# Reading a Minibinder Interface on an ANTAR Domain

The target is an ANTAR domain from Faecalicoccus.

Target sequence: MSNILVVTSVESTRKVIQEILPRTIYPWIQFVSSAMDAKKQLRQRRYDLCILQPPLKDEFGVRTAREIEVAFSIGVLLLVKNDIYDQICFQVKEQGIFVMALPASRQMLLQTIANGMAAQIKIQALTRQLQKEKKRLQDEKIIYRAKLILIENYHWDEKKTHYYIEKLAMDTSQKKVDIARSIIEGDLRSS

Starting binder sequence: SRRRGSDEDEEDARLDLINYQAALRYVATEGDGEDDIEQKAAARRAIANYPEKMRRKAAEAAQ

Predicted complex (target, then binder):
């Protein structure tokens, strides 16, 4: 499911976006005209892409694009007049913000939105995978520390400490890392 | 509600300057249709607000 927030005060832009985006792919498209309302929408609902057309009613909007990208980790697409396109691209090129010059064909706008959404979906999947791997590494470190405590306290070899933690996790229907945390906490209290 | 290190202050100032420069450029663009009139008015408000915003931030940094 791909949700889009559109921040523009230009009615023709709203009409074109409504006409070209298939609702079977983009079931939620919300329109607002100010940075304040855009941030309110982003706090109330998950969006995958934010399309901004400066100037906004309450500020120009390039700053808002960066703030949204950082705070919500979603795709950001700026729609700008051709006259300022090169300047804006240069100013935001290292910030992961997409920029498109206006006027543009309906086909180009549709394709740019689709590409921006696809890129954002891939980024989100990679980010989830990275967080899973970070958690796995953190858990293994905690388990290793608990094993060292058991080795020191009971003079067990590593195989026995490994078996003990696995057996206890199984018997109590707990994760090994939770058993390991209990072992570490118990050792700190006896200190 | 927060104090910032020098790197964050530099980025914040850079973003405000980028916004200001973009607004200046937008006002100078061609176009005088109904949408252009309102859009240029919004850009002019952003331009007018920039000096006061910078004075306010300088006062906060001095605390």
């Amino acid at each position: 499911m791909s949700n889009i927030l559109v921040v523009t005060s230009v009615e023709s832009t709203r009409k074109v976006i409504q006409e070209i985006l298939p609702r079977t792919i983009y079931p939620w498209i919300q329109f607002v005209s100010s940075a304040m309302d855009a941030k309110k929408q982003l706090r109330q609902r998950r969006y995958d892409l934010c399309i901004l057309q400066p100037p906004l009613k309450d500020e120009f909007g390039v700053r808002t694009a960066r703030e949204i990208e950082v705070a919500f980790s979603i795709g950001v697409l700026l729609l700008v007049k051709n006259d300022i396109y090169d300047q804006i691209c240069f100013q935001v090129k290292e910030q992961g913000i997409f920029v498109m010059a206006l006027p543009a064909s309906r086909q180009m706008l549709l394709q740019t939105i689709a590409n921006g959404m696809a890129a954002q979906i891939k980024i989100q999947a990679l980010t989830r995978q990275l967080q899973k791997e970070k958690k796995r590494l953190q858990d293994e470190k905690i388990i290793y520390r608990a094993k060292l405590i058991l080795i020191e306290n009971y003079h067990w070899d590593e195989k026995k400490t490994h078996y003990y933690i696995e057996k206890l996790a199984m018997d109590t229907s707990q994760k090994k890392v939770d058993i390991a945390r209990s072992i570490i906490e118990g050792d700190l209290r006896s200190s | 509600s927060r104090r910032r290190g020098s790197d964050e202050d530099e980025e914040d100032a850079r973003l405000d300057l980028i916004n200001y420069q973009a607004a200046l450029r937008y006002v100078a663009t061609e176009g005088d249709g109904e949408d252009d009139i309102e859009q240029k008015a919004a850009a002019r408000r952003a331009i007018a607000n920039y000096p006061e915003k910078m004075r306010r931030k300088a006062a906060e940094a001095a605390q």

No one has measured binding for any of these designs; the structures and the outcomes alike are computed by a model that predicts structure.

## N19D + A46L

Problem: I wonder if you could help me understand the effect of N19D + A46L, one substitution in the binder's first helix and one in its second, on how well the starting design recognises the target.

Solution: Recognition is predicted to improve, and this variant becomes the incumbent. In the starting design, Asn19 hydrogen-bonds to the target's Glu59 and, through its side chain, to the backbone of Val62 and Arg63. Asp19 reaches more backbone, at Phe60, Gly61, Val62 and Arg63, though its negative charge now lies near that of Glu59. On the second helix, Ala46 makes only slight contact with Phe60, while Leu46 packs against both Glu59 and Phe60. A larger nonpolar side chain probably covers Phe60 better, but the two substitutions arrive together, so neither can claim the gain.

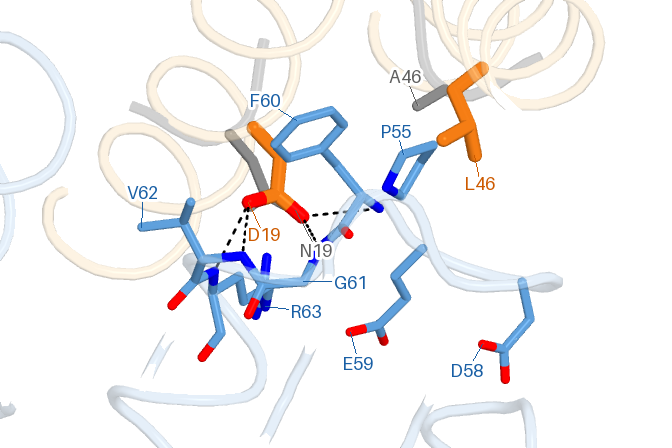
Close-up of N19D and A46L, with the old side chains gray, the new ones orange and target residues including Glu59, Phe60, Val62 and Arg63 blue. Throughout, dashed lines are the polar contacts of just the one model drawn; a bond that most other predictions lack is treated as absent in the text.

## D19S + T29E

Problem: In what direction, if any, would D19S + T29E move binding to the target? The first substitution is in helix 1, the second in the loop that follows it.

Solution: Downward, by prediction, so the incumbent stays. Asp19 had held the backbone from Phe60 to Arg63; Ser19 keeps only its packing against Phe60. Thr29 had hydrogen-bonded to the target's Lys81 and packed against Lys81 and Asp83. Glu29 forms a salt bridge with Lys81 but brings its negative charge close to Asp83. One plausible reading is that the short, uncharged serine cannot replace what aspartate did, although the pair does not separate the two effects.

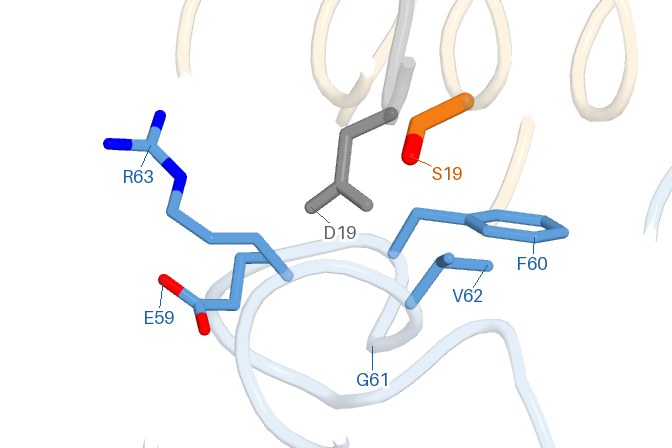
Close-up of D19S, with target residues including Glu59, Phe60, Val62 and Arg63.

## R25P + Y26V

Problem: Determine whether the R25P + Y26V variant, altered at two neighbouring positions late in helix 1, retains, exceeds, or falls short of the binding of the incumbent.

Solution: It is predicted to fall far short, and the incumbent stands. Arg25 had hydrogen-bonded to the target's Gln87 and packed against it; Pro25 packs against Ile84 instead. Tyr26 had lain against Pro55, Phe60 and Lys81, and Val26 keeps only Phe60. Asp19 also loses some of its backbone hydrogen bonds, and Thr29 loses its bond to Lys81. Proline tends to disrupt helices, which may explain why the damage spreads, but the smaller side chain at 26 could contribute too.

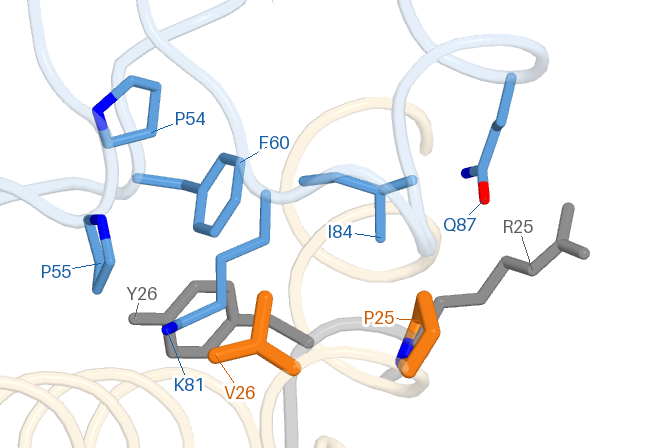
Close-up of R25P and Y26V, with target residues including Pro55, Phe60, Lys81 and Gln87.

## Q39M

Problem: I wonder if you could help me understand the effect of Q39M, in helix 2, on how well the binder recognises the target.

Solution: Recognition is predicted to look essentially the same, so the incumbent is kept. Gln39 packs against the target's Val10 and Pro55. Met39 does likewise and adds Gln53. The two side chains are similar in size, and no hydrogen bond from Gln39 is seen in the incumbent, so there is probably little to lose in the swap. The extra contact brings no visible benefit.

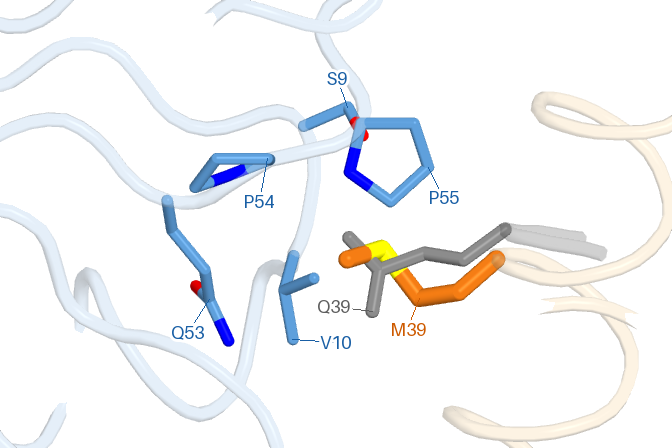
Close-up of Q39M, with target residues including Val10, Gln53 and Pro55.

## D16Q + D19P

Problem: In what direction, if any, would D16Q + D19P, both in helix 1, move binding to the target?

Solution: Sharply downward, by prediction, and the incumbent is unchanged. Asp16 had formed a salt bridge with the target's Arg63, and Asp19 had bonded to the backbone from Phe60 to Arg63. For the new pair, the model cannot settle either residue against the target with any confidence, so there are no new contacts to interpret. A proline inside a helix is a likely source of trouble, but Gln16 also gives up a charge that suited Arg63, and the pair leaves the blame undivided.

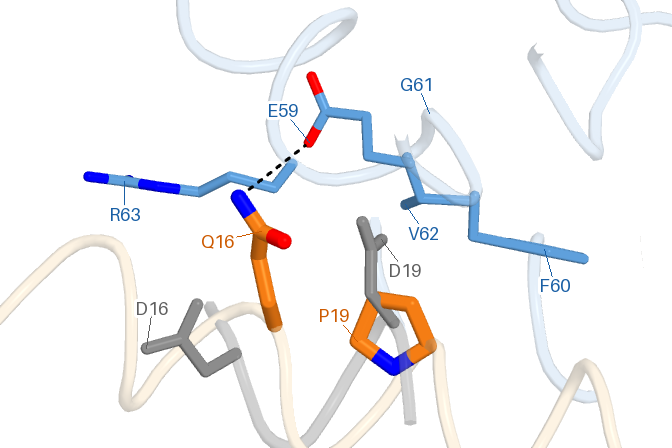
Close-up of D16Q and D19P, with target residues including Glu59, Phe60, Val62 and Arg63.

## D19S

Problem: Determine whether the D19S variant, this time with no other substitution, retains, exceeds, or falls short of the binding of the incumbent.

Solution: It is predicted to fall far short, leaving the incumbent in place. Ser19 hydrogen-bonds to the target's Glu59, but the bonds to the backbone of Phe60, Gly61, Val62 and Arg63 are gone, as is the packing against Phe60 and Arg63. The result fits the idea that position 19 needs aspartate's charge and reach. The drop is larger than when D19S came with T29E, and the contacts do not explain that difference.

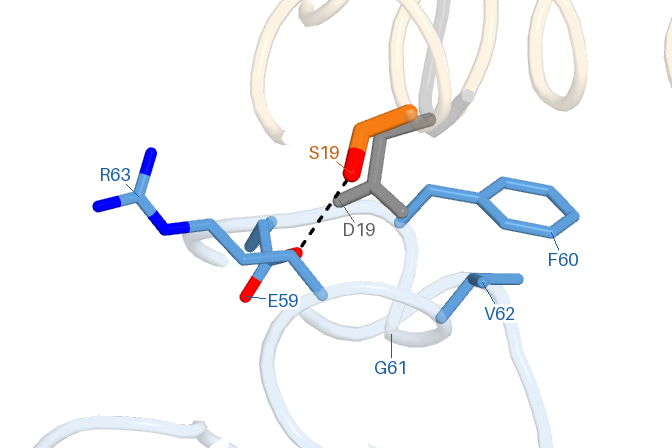
Close-up of D19S on its own, with target residues including Glu59, Phe60, Gly61 and Arg63.

## D19N + K40N

Problem: I wonder if you could help me understand the effect of D19N + K40N, one substitution in each helix, on how well the binder recognises the target.

Solution: Recognition is predicted to suffer badly, and the incumbent remains. Asp19 had its network of bonds to the target's backbone, while Lys40 sat near Lys81, a pairing of like charges. Neither asparagine is placed with confidence, so the contacts cannot say what replaced them. Asn19 is close to aspartate in size but lacks its charge, which may matter beside Arg63. K40N changes at the same time, however, so the loss cannot be pinned on position 19 alone.

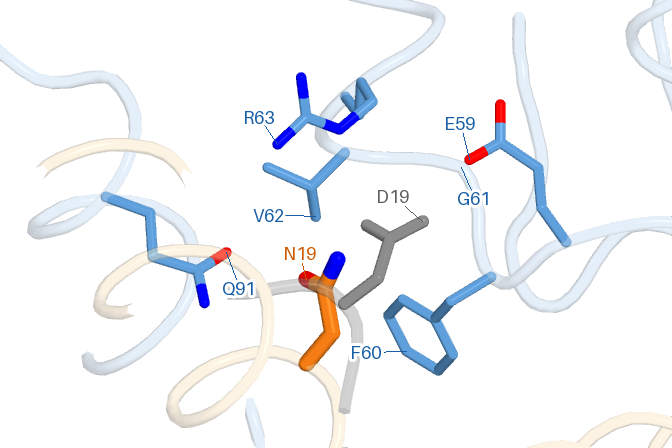
Close-up of D19N, with target residues including Glu59, Phe60, Val62 and Arg63.

## Y26E + G31D

Problem: In what direction, if any, would Y26E + G31D, one substitution in helix 1 and one in the following loop, move binding to the target?

Solution: Steeply downward, by prediction; the incumbent holds. Glu26 gains a salt bridge with the target's Lys81 and still packs against Pro55 and Lys81, but the contact with Phe60 is lost. Gly31 had only grazed Lys81, and Asp31 finds no steady partner. Glu30 also loses the hydrogen bond its backbone made to Lys81. A charged side chain is probably a poor stand-in for an aromatic ring beside Phe60, even with a salt bridge in return, though G31D may share in the loss.

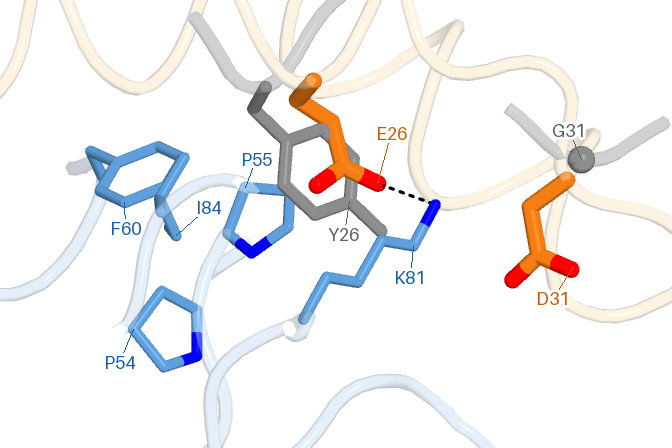
Close-up of Y26E and G31D, with target residues including Pro55, Phe60, Lys81 and Ile84.

## L15A + Q21N

Problem: Determine whether the L15A + Q21N variant, with both substitutions in helix 1, retains, exceeds, or falls short of the binding of the incumbent.

Solution: It is predicted to retain it, so the incumbent does not change. Leu15 packs against the target's Arg63 and Arg66; Ala15 keeps Arg63 only. Gln21 touches Gln87 and Gln91 lightly, and Asn21 just grazes Gln87. Both side chains shrink, yet the prediction hardly moves. Perhaps little depends on them, since their partners are polar or charged residues rather than a greasy surface.

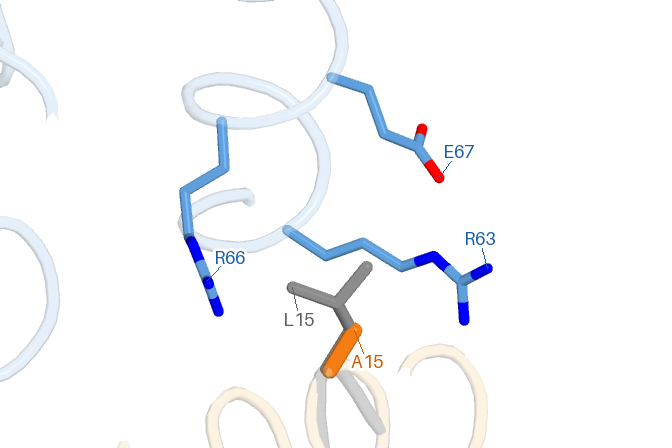
Close-up of L15A, with target residues Arg63, Arg66 and Glu67.

## A22L

Problem: I wonder if you could help me understand the effect of A22L, in the middle of helix 1, on how well the binder recognises the target.

Solution: Recognition is predicted to improve, and A22L joins the incumbent. Ala22 packs against the target's Phe60 alone; Leu22 covers Phe60, Val62 and Ile88. Some contacts are lost elsewhere, including a salt bridge from the binder's Glu11 to Arg66 and the packing of Ile18 against Val62. The likely reason for the gain is the larger nonpolar side chain meeting three nonpolar neighbours. As the only substitution made, it can take the credit.

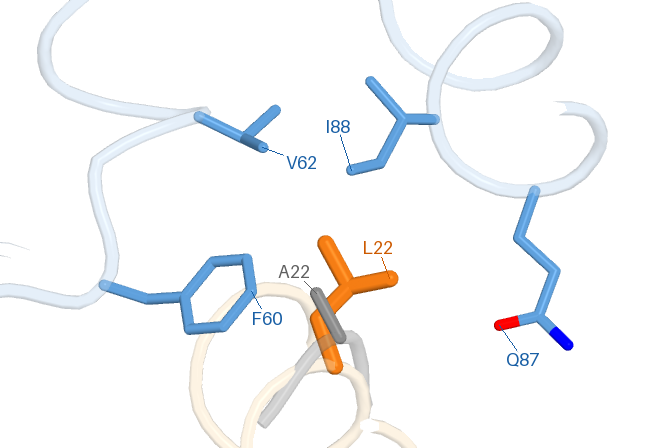
Close-up of A22L, with target residues Phe60, Val62, Gln87 and Ile88.

## Y26F + A42V

Problem: In what direction, if any, would Y26F + A42V, one substitution in each helix, move binding to the target?

Solution: Upward, by prediction, and this variant is the new incumbent. Phe26 keeps Tyr26's packing against the target's Pro55, Phe60 and Lys81 but drops a contact with Ile84. Val42, like Ala42, packs against Pro55. The contact lists therefore barely change and do not account for the gain. Both substitutions make the surface less polar or more greasy, which may suit Pro55 and Phe60, but their separate shares are unknown.

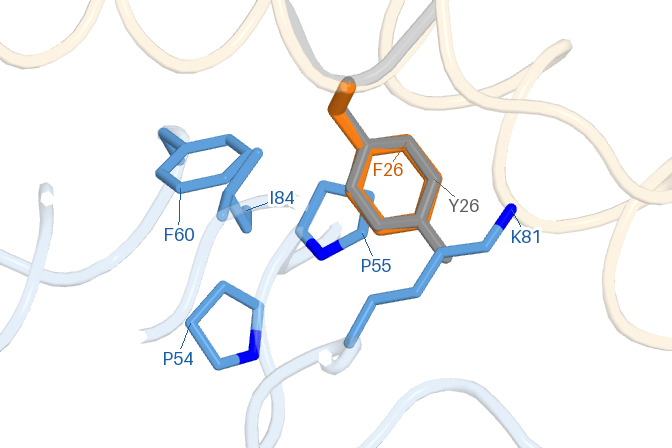
Close-up of Y26F, with target residues including Pro55, Phe60, Lys81 and Ile84.

## F26W

Problem: Determine whether the F26W variant, changed in helix 1, retains, exceeds, or falls short of the binding of the incumbent.

Solution: It is predicted to fall short, so Phe26 stays. Trp26 makes every contact Phe26 made, with the target's Pro55, Phe60 and Lys81, and adds Ile84. The contacts alone would not suggest a loss. Tryptophan is bulkier, and the space here may not take it comfortably, but that is only an inference.

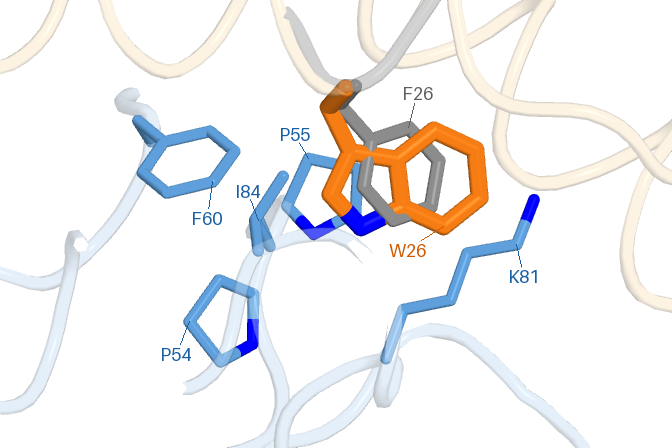
Close-up of F26W, with target residues including Pro55, Phe60, Lys81 and Ile84.

## D16W + L46M

Problem: I wonder if you could help me understand the effect of D16W + L46M, one substitution in each helix, on how well the binder recognises the target.

Solution: Recognition is predicted to suffer, and the incumbent stays. Trp16 trades a salt bridge with the target's Arg63 for packing against Glu59 and Arg63. Met46 keeps Glu59 and Phe60 but loses Leu46's contact with Asp58. Asp12 also loses the hydrogen bond its backbone made to Arg63. Either the missing salt bridge or the changed fit at 46 could be responsible; this pair cannot tell them apart.

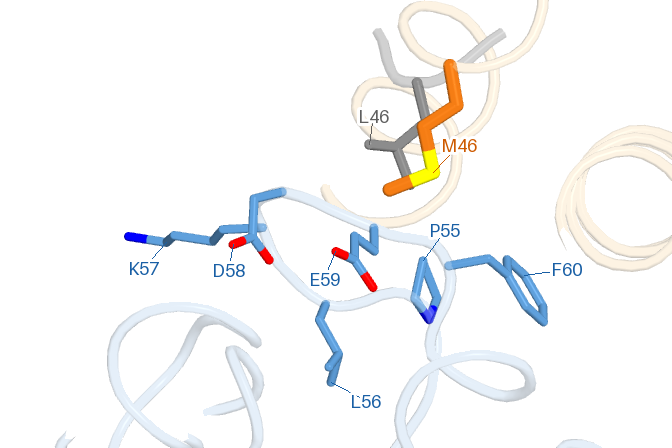
Close-up of L46M, with target residues including Asp58, Glu59 and Phe60.

## D16W

Problem: In what direction, if any, would D16W alone, in helix 1, move binding to the target?

Solution: No direction; binding is predicted to stay put, and the incumbent is kept. Trp16 again swaps the salt bridge with the target's Arg63 for packing against Arg63 and Glu59, and the binder's Lys53 gains a hydrogen bond to the backbone of Asp58. The broad aromatic side chain may make up for the lost charge pairing. Since D16W costs little by itself, the earlier drop with L46M points to Met46, at least when Trp16 is present.

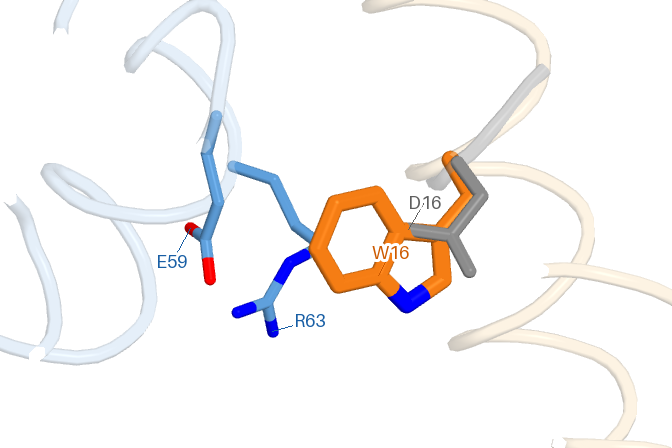
Close-up of D16W, with target residues Glu59 and Arg63.

## D12F

Problem: Determine whether the D12F variant, changed near the start of helix 1, retains, exceeds, or falls short of the binding of the incumbent.

Solution: It is predicted to retain it, so the incumbent is unchanged. Asp12 forms a salt bridge with the target's Arg63 and a hydrogen bond to it through the backbone. Phe12 gives up both and packs against Arg63, Arg66 and Glu67. Elsewhere, the binder's Lys53 gains a salt bridge with Glu59. Wider packing probably offsets the lost charge pairing.

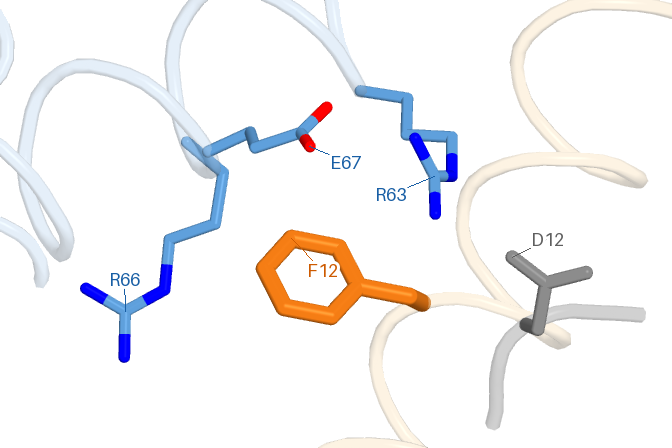
Close-up of D12F, with target residues Arg63, Arg66 and Glu67.

## F26V + G31E

Problem: I wonder if you could help me understand the effect of F26V + G31E, in helix 1 and the loop after it, on how well the binder recognises the target.

Solution: Recognition is predicted to suffer, and the incumbent remains. Val26 still packs against the target's Phe60 and Lys81 but no longer reaches Pro55. Glu31 places a negative charge close to Asp83. Asp19 also loses side-chain bonds to the backbone of Gly61 and Arg63. Losing the aromatic ring and adding a like charge are both plausible causes, and they are not separated here.

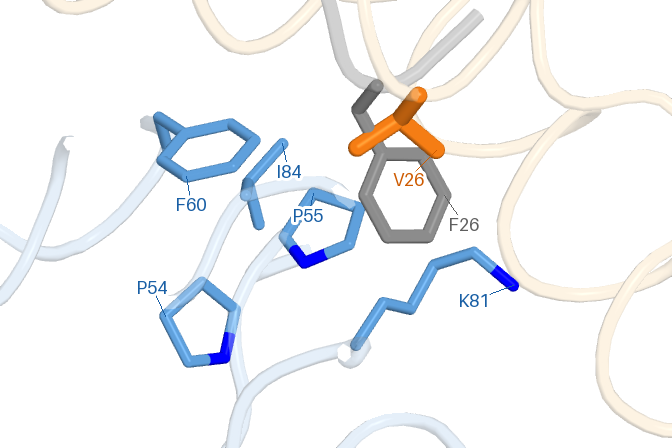
Close-up of F26V, with target residues including Pro55, Phe60, Lys81 and Ile84.

## L46E

Problem: In what direction, if any, would L46E, in helix 2, move binding to the target?

Solution: Downward, by prediction, and the incumbent stands. Leu46 packs against the target's Asp58, Glu59 and Phe60; Glu46 keeps only Glu59. The likely reason is charge: glutamate is negative, as are Asp58 and Glu59, and it gives Phe60 no greasy partner.

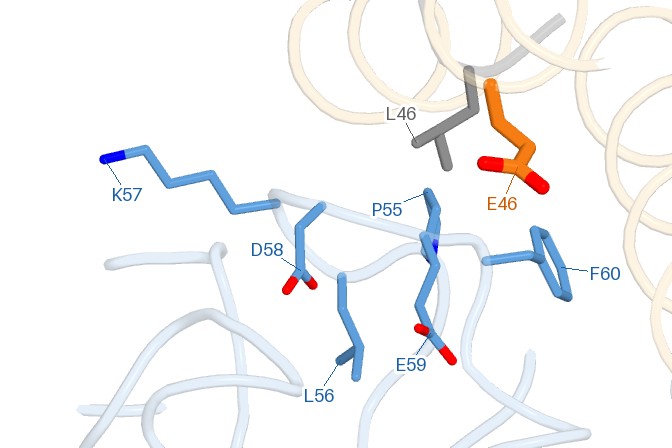
Close-up of L46E, with target residues including Asp58, Glu59 and Phe60.

## The Best Design and What This Target Wants

The best design is the incumbent carrying N19D, A46L, A22L, Y26F and A42V, and it is predicted to bind far better than the starting design.

Final binder sequence: SRRRGSDEDEEDARLDLIDYQLALRFVATEGDGEDDIEQKAVARRLIANYPEKMRRKAAEAAQ

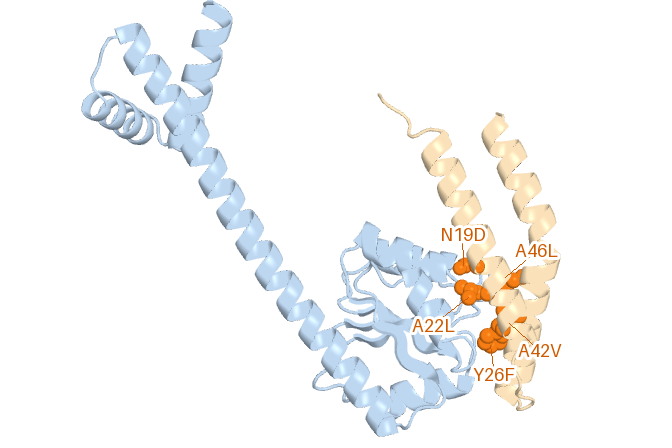
The whole final complex, target pale blue and binder pale orange, with the side chains that differ from the start as orange spheres.

The predictions favor a greasy centre around the target's Phe60. Position 22 wants a sizeable nonpolar side chain: leucine, tested alone, beats alanine. Position 46 also favors leucine. Glutamate there is predicted to be worse, and methionine appears worse in the one pairing tried. Position 26 favors an aromatic ring of moderate size. Tryptophan is predicted to weaken binding, and valine and glutamate appear only in weaker pairs. Valine at 42 sits in the best design, but its own share is untested.

Position 19 favors aspartate, whose side chain bonds to the target's backbone around Gly61 and Arg63. Serine alone is predicted to be much worse, and asparagine and proline both appear in pairs that fare badly.

Arg63 is more forgiving. It accepts a salt bridge from aspartate or packing from an aromatic side chain, at position 12 or 16, when either is changed alone. Position 39 takes glutamine or methionine equally well, and trimming 15 and 21 together costs little.

The things to avoid are negative charge at 46, beside Asp58 and Glu59, and, more tentatively, proline within helix 1 and acidic residues at 31, which were seen only in losing pairs. The broader lesson is that a longer contact list does not guarantee a better prediction: Trp26 touches more of the target than Phe26 and is still expected to bind less well.